Researcher: The target is a Bro-N domain-containing protein from Cyanobacteriota: MEEPIKAERATVEFFDGLTVDGYRMPDGEFRIGLAGASRILGYSDRWLRDAVTGETPRTAKALEGIGFSENIEKVLGQSNQGNQFEDTTINLDDFNCCIIYGVQAKRKAAIALQKSFTKLALNDFFRDAFGEPPLSIEQKRDLFYKTYAASISPEDWRTMDKQEILRLALPGDEPHLRRGKWNSWSDDI

The starting minibinder is: SEQEFFEQNRKNLLYIIQSAFASFPSASPDDLQELEDLLDKAKNMDDLYDILELFFYYFDRMIEADQ

The two are predicted to dock like this:
């Protein structure tokens, strides 16, 4: 068993309510946890773990065909409160392969992510070319959210359930954790 | 802060409602205006959930009308 590498742990926020646990390695490499990577793409928490452990070999083969390298590292991340937390991680190149897989599978969340990351990168380069200042991180989060939400086609609106809409409309509120009248919407749909 | 959280959610909800209404030919401008007016008056998260409930009522009708 490999000993975990000590890493700094932080919440990576794309917009309020869309986050993953991120890690900065001693050499400066950034990594993402398997469960967070799975969830943000709209899969179960175990989706990527099952692929890399051989439980879902078709998925593993498809990821390999995209260029997924299985660059897996166990990390020991430190929280702001001093607690240590073990996680299994991939690098950002492999996370990008997971996004490509989700887009090829036509997952809404993967398409929304790809459009959002691509829009931010294109916007940065175009702003630079026309002499405009870089966006602040808050401006980038706003652009990310708007691009992410705009990825909903008219056809997608007709197939979305109310729970999907609620999570998009009030993304920072975590409605699955609220009690009382709010939970009836998410459960009844 | 709690006020910043509310204001961000109000902004997000407005954007979603406007996007949804733009996607349905049957969408009523009067219904959209009502939701926008309620959002302008909203003071807390409870108000936003009440507005979302009303939006879901109009949303269901827009889906039915576009069948």
């Amino acid at each position: 068993m490999e000993e975990p590498i000590k890493a700094e742990r932080a919440t990576v926020e794309f917009f309020d309510g869309l986050t993953v646990d991120g890690y900065r390695m001693p050499d400066g490499e950034f990594r993402i946890g398997l469960a967070g990577a799975s969830r943000i793409l709209g899969y179960s928490d175990r989706w990527l773990r099952d692929a890399v452990t051989g439980e879902t070999p078709r998925t593993a083969k498809a990821l390999e065909g995209i260029g997924f390298s299985e660059n897996i590292e166990k990390v020991l991340g430190q929280s702001n409160q001093g607690n240590q937390f073990e996680d299994t991680t991939i690098n950002l190149d492999d996370f990008n392969c997971c996004i490509i897989y989700g887009v090829q599978a036509k997952r809404k969340a993967a398409i929304a992510l790809q459009k959002s990351f691509t829009k931010l990168a294109l916007n940065d380069f175009f702003r630079d070319a026309f002499g405009e200042p870089p966006l602040s991180i808050e401006q980038k989060r706003d652009l990310f959210y708007k691009t992410y939400a705009a990825s909903i086609s008219p056809e997608d609106w007709r197939t979305m359930d109310k729970q999907e809409i609620l999570r998009l409309a009030l993304p920072g509120d975590e409605p699955h954790l609220r009690r009382g009248k709010w939970n009836s919407w998410s459960d009844d749909i | 802060s709690e006020q910043e959280f509310f204001e961000q959610n109000r902004k997000n909800l407005l954007y979603i409602i406007q996007s949804a209404f733009a996607s349905f030919p049957s969408a009523s401008p009067d219904d959209l205006q009502e939701l926008e007016d309620l959002l302008d008056k909203a003071k807390n998260m409870d108000d936003l959930y009440d507005i979302l409930e009303l939006f879901f009522y109009y949303f269901d009708r827009m889906i039915e009308a576009d069948q």

Modeller: All structures and binding effects here are computed rather than measured.

Researcher: In the binder, does arginine in place of Phe5, with serine in place of Asn9, strengthen or weaken the complex?

Modeller: Neither, by prediction, so the starting design remains the template, our running best. Arg5 trades packing against target Gly172 and Asp173 for a salt bridge to target Asp16, while the shorter Ser9 only grazes target Leu170. Gain and loss may cancel.

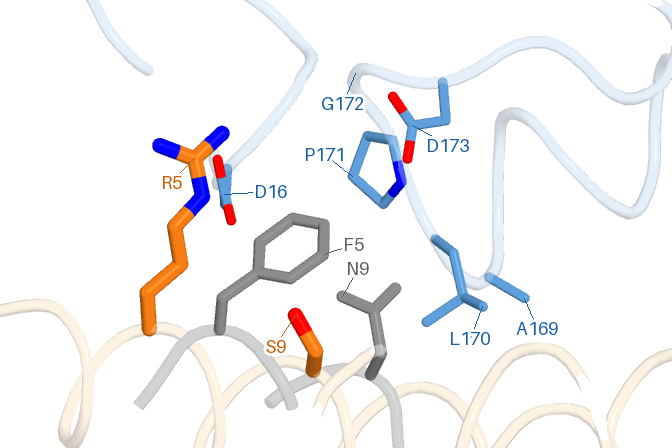
Arginine in place of Phe5 and serine in place of Asn9, with old side chains gray, new ones orange, and target residues, including Asp16, Leu170 and Asp173, blue. These views use one predicted model apiece and draw its polar contacts as dashes; the discussion ignores those that don't recur across predictions.

Researcher: How should arginine in place of Phe5, serine in place of Leu13 and glutamine in place of Ser23 rank against the template?

Modeller: About level in predicted binding, so none is kept. Arg5 loses the phenyl ring's packing, position 13 stays marginal, and Gln23 keeps target Trp157 but loses Pro154. New packing by binder Tyr15, Met45 and Leu52 may compensate.

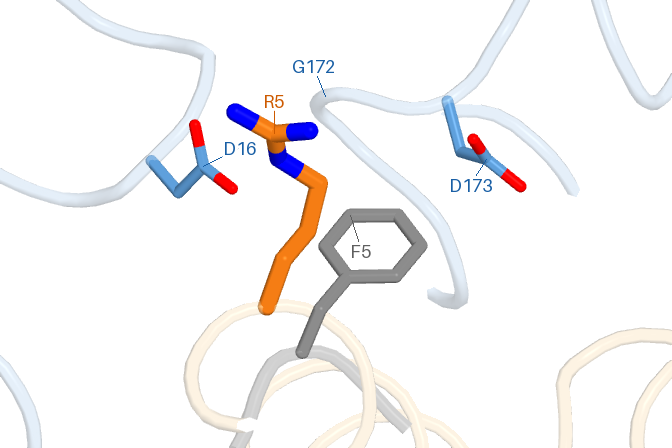
Arginine in place of Phe5, near target Asp16, Gly172 and Asp173.

Researcher: Rate threonine in place of Ala20, with tryptophan in place of Asp50, as positive, negative or null for affinity.

Modeller: Strongly negative, the prediction says, and the template stands. Ala20 sat against target Trp157, and Asp50 paired with target Lys181. Crowding or the lost charge could be responsible, but the variant cannot be placed reliably.

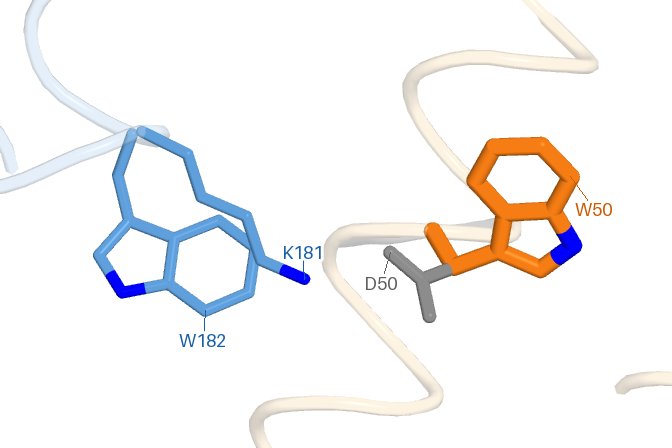
Tryptophan in place of Asp50, overlaid on the template's pose beside target Lys181 and Trp182.

Researcher: Does arginine in place of Gln8, with glutamine in place of Ser23, strengthen or weaken binding?

Modeller: It is predicted to do neither, and both changes are dropped. Gln8 had no steady partner, whereas Arg8 forms a salt bridge with target Asp16. Gln23 loses target Pro154, and binder Asp46 replaces Asp50 as the partner of target Lys181, leaving target Arg178.

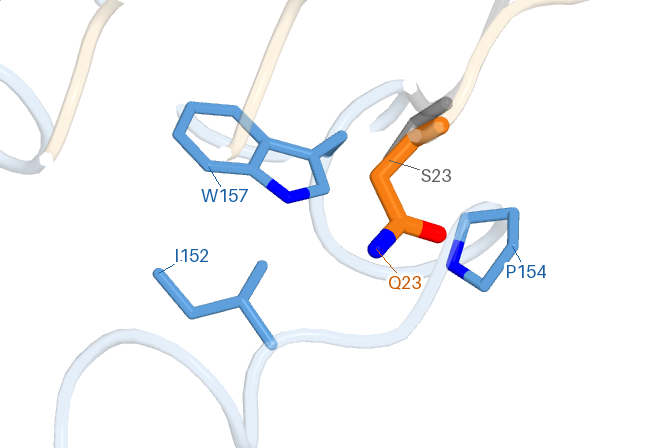
Glutamine in place of Ser23, near target Ile152, Pro154 and Trp157.

Researcher: Where does tryptophan in place of Phe55, with tyrosine in place of Phe56, rank?

Modeller: Below the template in predicted binding, so it is set aside. Phe55 only brushed target Ile165, while Phe56 lay against target Lys162, Ile165 and Trp185. Extra bulk or a hydroxyl may suit this largely nonpolar patch poorly, though there is no dependable pose to check.

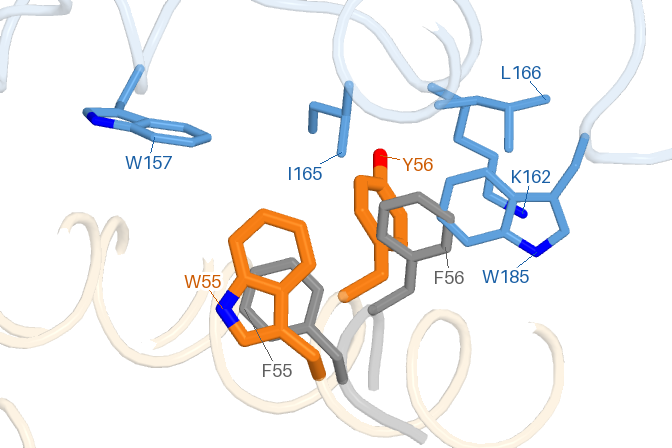
Tryptophan in place of Phe55 and tyrosine in place of Phe56, with target Trp157, Lys162, Ile165 and Trp185.

Researcher: How would you rate arginine in place of Gln8, serine in place of Leu13 and leucine in place of Phe59?

Modeller: Positive for predicted affinity, and this becomes the template. Arg8 pairs with target Asp16, and Ser13 hydrogen-bonds to the backbone of target Ala169, which leucine hardly reached. Leu59 keeps target Trp157 but gives up Ile165, while binder Ile16 gains Trp157. The smaller leucine may let the helices settle differently, but no change is isolated.

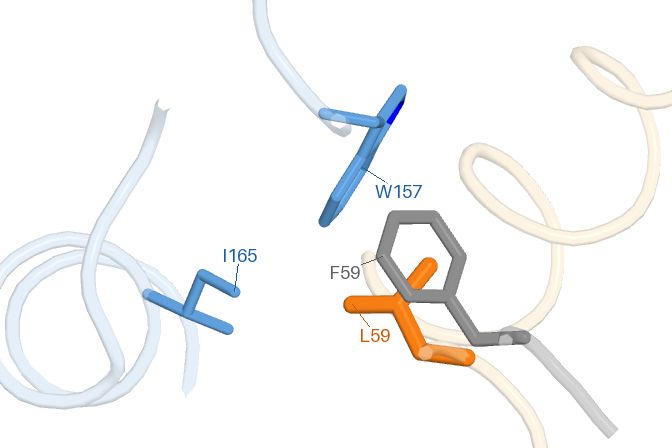
Leucine in place of Phe59, beside target Trp157 and Ile165.

Researcher: Does arginine in place of Phe5, with phenylalanine in place of Met45, strengthen or weaken this complex?

Modeller: Neither, as modelled, so the template is unchanged. Arg5 swaps ring packing for a salt bridge to target Asp173, and Phe45 extends from target Leu170 to Asp173 and Arg178. Binder Ser13 and Tyr49 lose hydrogen bonds, perhaps offsetting those gains.

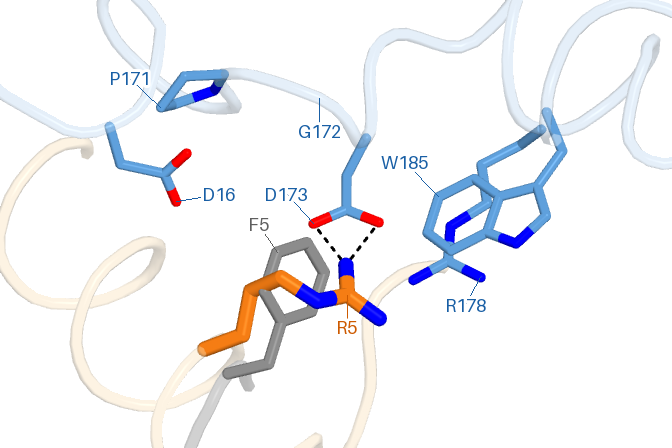
Arginine in place of Phe5, with target Pro171, Gly172, Asp173 and Arg178.

Researcher: How should leucine in place of Phe24, aspartate in place of Glu53 and leucine in place of Phe55 rank?

Modeller: Far below the template in predicted binding, and none is retained. Phe24 rested on target Trp157, Glu53 on target Trp182, and Phe55 was peripheral. Smaller side chains may cover those tryptophans less well, but the new arrangement is too uncertain to say.

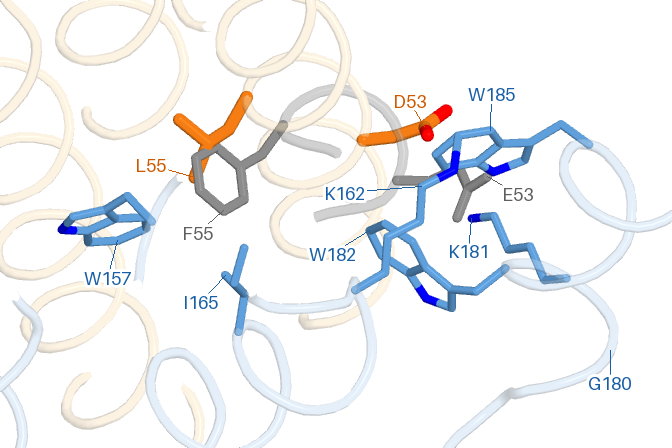
Aspartate in place of Glu53 and leucine in place of Phe55, with target Trp157, Ile165, Trp182 and Trp185.

Researcher: Rate arginine in place of Phe5, with glutamine in place of Ser23, on the current template.

Modeller: Positive for computed affinity, and both are carried forward. Where phenylalanine only packed, Arg5 pairs with target Asp173 and hydrogen-bonds to the backbone of target Pro171. Binder Arg8 also bonds to that backbone, although Ser13 loses its own bond. Gln23 packs against target Pro154 and Trp157 without serine's hydrogen bond. These changes appeared together in an earlier neutral trial, so their benefit may depend on binder Arg8 or Leu59.

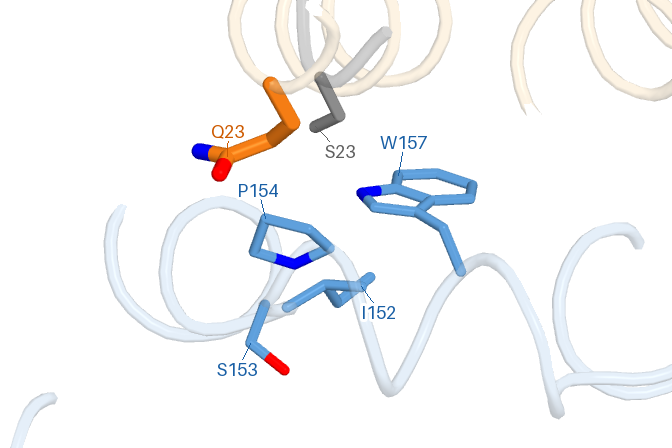
Glutamine in place of Ser23, beside target Ile152, Ser153, Pro154 and Trp157.

Researcher: Does threonine in place of Arg8, with methionine in place of Gln23, strengthen or weaken the complex?

Modeller: It is predicted to weaken it greatly, so the template holds. Thr8 has no steady partner, forfeiting salt bridges to target Asp16 and Asp173 and the bond to Pro171. Met23 keeps glutamine's packing partners, which makes position 8 the likelier cause.

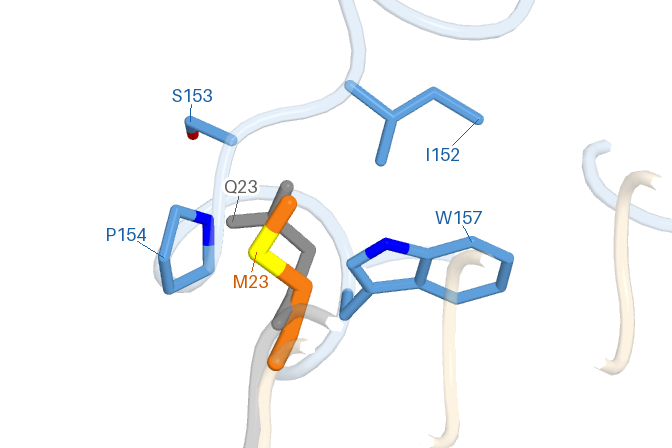
Methionine in place of Gln23, near target Pro154 and Trp157.

Researcher: Where do phenylalanine in place of Arg8, arginine in place of Leu48 and arginine in place of Phe55 rank?

Modeller: Far below the template by prediction, and all are discarded. No trustworthy pose emerges, but phenylalanine cannot make Arg8's salt bridges. Leu48 skimmed target Leu170, and Phe55 target Trp157 and Ile165, so the new charges may face unsuitable nonpolar surroundings.

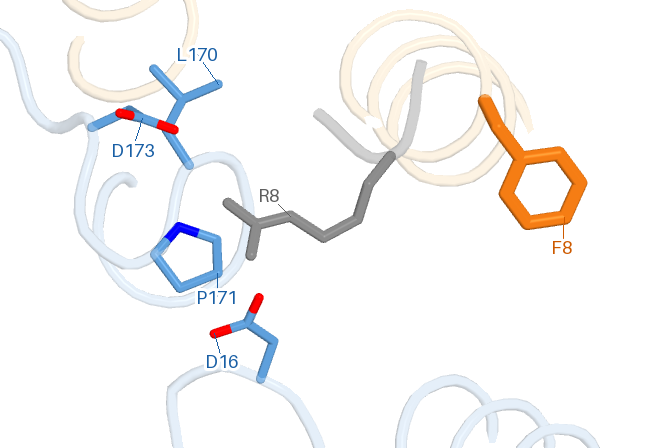
Phenylalanine in place of Arg8, overlaid on the template's pose near target Asp16, Pro171 and Asp173.

Researcher: Rate tryptophan in place of Tyr15, isoleucine in place of Phe24 and threonine in place of Asp66.

Modeller: Strongly negative for predicted affinity, so the template stays. Trp15 retains target Tyr145 and Lys146 but loses Ala149, and binder Tyr49 loses target Trp185. Ile24 still meets target Trp157, and position 66 still hardly reaches target Arg158. These modest differences do not explain so large a drop.

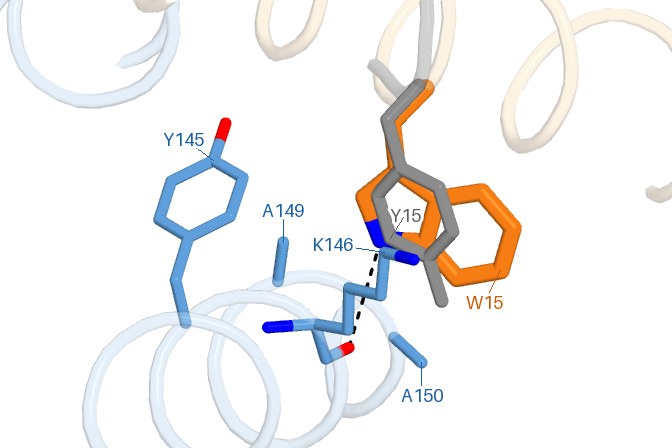
Tryptophan in place of Tyr15, with target Tyr145, Lys146, Ala149 and Ala150.

Researcher: Does lysine in place of Arg8, with histidine in place of Glu53, strengthen or weaken binding?

Modeller: It weakens modelled binding, and neither is kept. His53 lies against target Trp185 as glutamate did. Lys8, though still positive, holds none of arginine's contacts with target Asp16, Pro171 and Asp173. Arginine's reach and branched hydrogen-bonding group may matter beyond its charge.

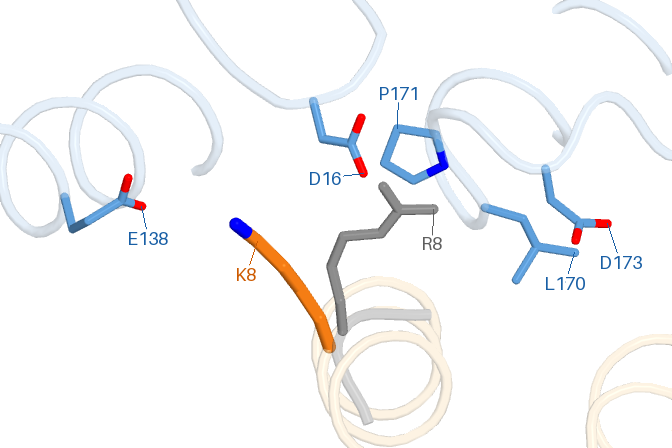
Lysine in place of Arg8, near target Asp16, Pro171 and Asp173.

Researcher: How should serine in place of Gln23, with glycine in place of Ala27, rank?

Modeller: Above the template in predicted binding, and it takes over. Ser23 keeps target Pro154 and restores the hydrogen bond to target Trp157. Loop position 27 has no steady target contact either way, though glycine may ease the turn. Binder Tyr15 and Ser19 gain hydrogen bonds to target Asp142 and the Ala149 backbone, respectively, while binder Arg8 releases target Pro171 and Asp173. Either change could be responsible.

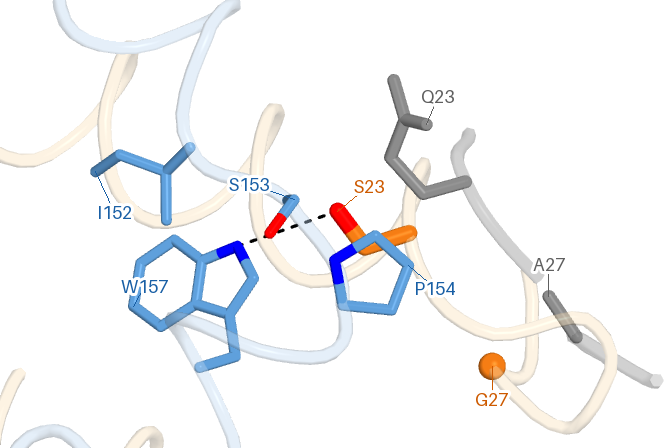
Serine in place of Gln23 and glycine in place of Ala27, with target Pro154 and Trp157.

Researcher: Rate glycine in place of Arg8, tryptophan in place of Asn9 and serine in place of Phe24.

Modeller: Strongly negative by prediction, and none is adopted. Trp9 spreads along the target loop from Leu170 to Asp173, exchanging asparagine's hydrogen bond to Asp173 for one to the Pro171 backbone. However, Gly8 loses target Asp16 and may loosen its helix, and binder Arg5 loses its salt bridge. Ser24 still touches target Trp157 but offers less nonpolar surface.

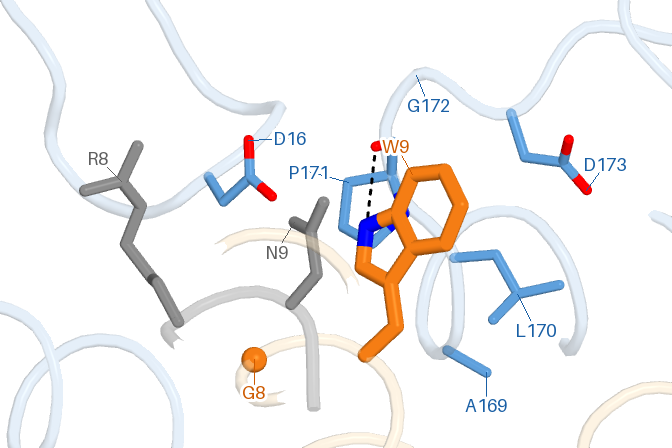
Glycine in place of Arg8 and tryptophan in place of Asn9, with target Asp16 and Ala169 through Asp173.

Researcher: Which design is best overall?

Modeller: The one carrying Arg5, Arg8, Ser13, Gly27 and Leu59, predicted to bind far better than the start and with a confidently modelled interface: SEQERFERNRKNSLYIIQSAFASFPSGSPDDLQELEDLLDKAKNMDDLYDILELFFYYLDRMIEADQ

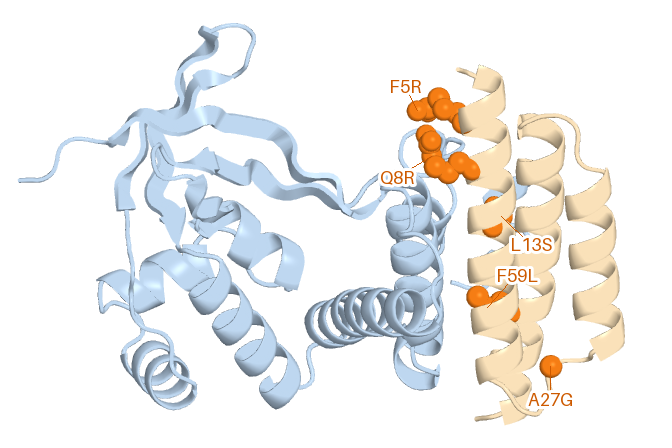
The final complex, with the target pale blue, the binder pale orange and side chains that differ from the start as orange spheres.

Researcher: What does this target want from a binder?

Modeller: On the binder's first helix, the predictions favor arginines at positions 5 and 8, facing target Asp173 and Asp16, although their gains come only in combination with other changes. Further along, Lys11 and Tyr15 engage target Asp142, and small hydroxyl side chains at 19 and 23 supply hydrogen bonds.

They also favor nonpolar cover for target Trp157, from binder Ile16, Ala20, Phe24, Phe55 and Leu59. On the third helix, aromatic Tyr49 meets target Leu170 and Trp182, Phe56 meets target Ile165 and Trp185, and acidic Asp50 pairs with target Lys181.

The predictions argue most consistently against replacing binder Arg8, even with lysine. Variants that shrink Phe24, enlarge positions 20 and 50, or alter Phe55 also fare worse, though each carries several changes, so individual blame remains an inference.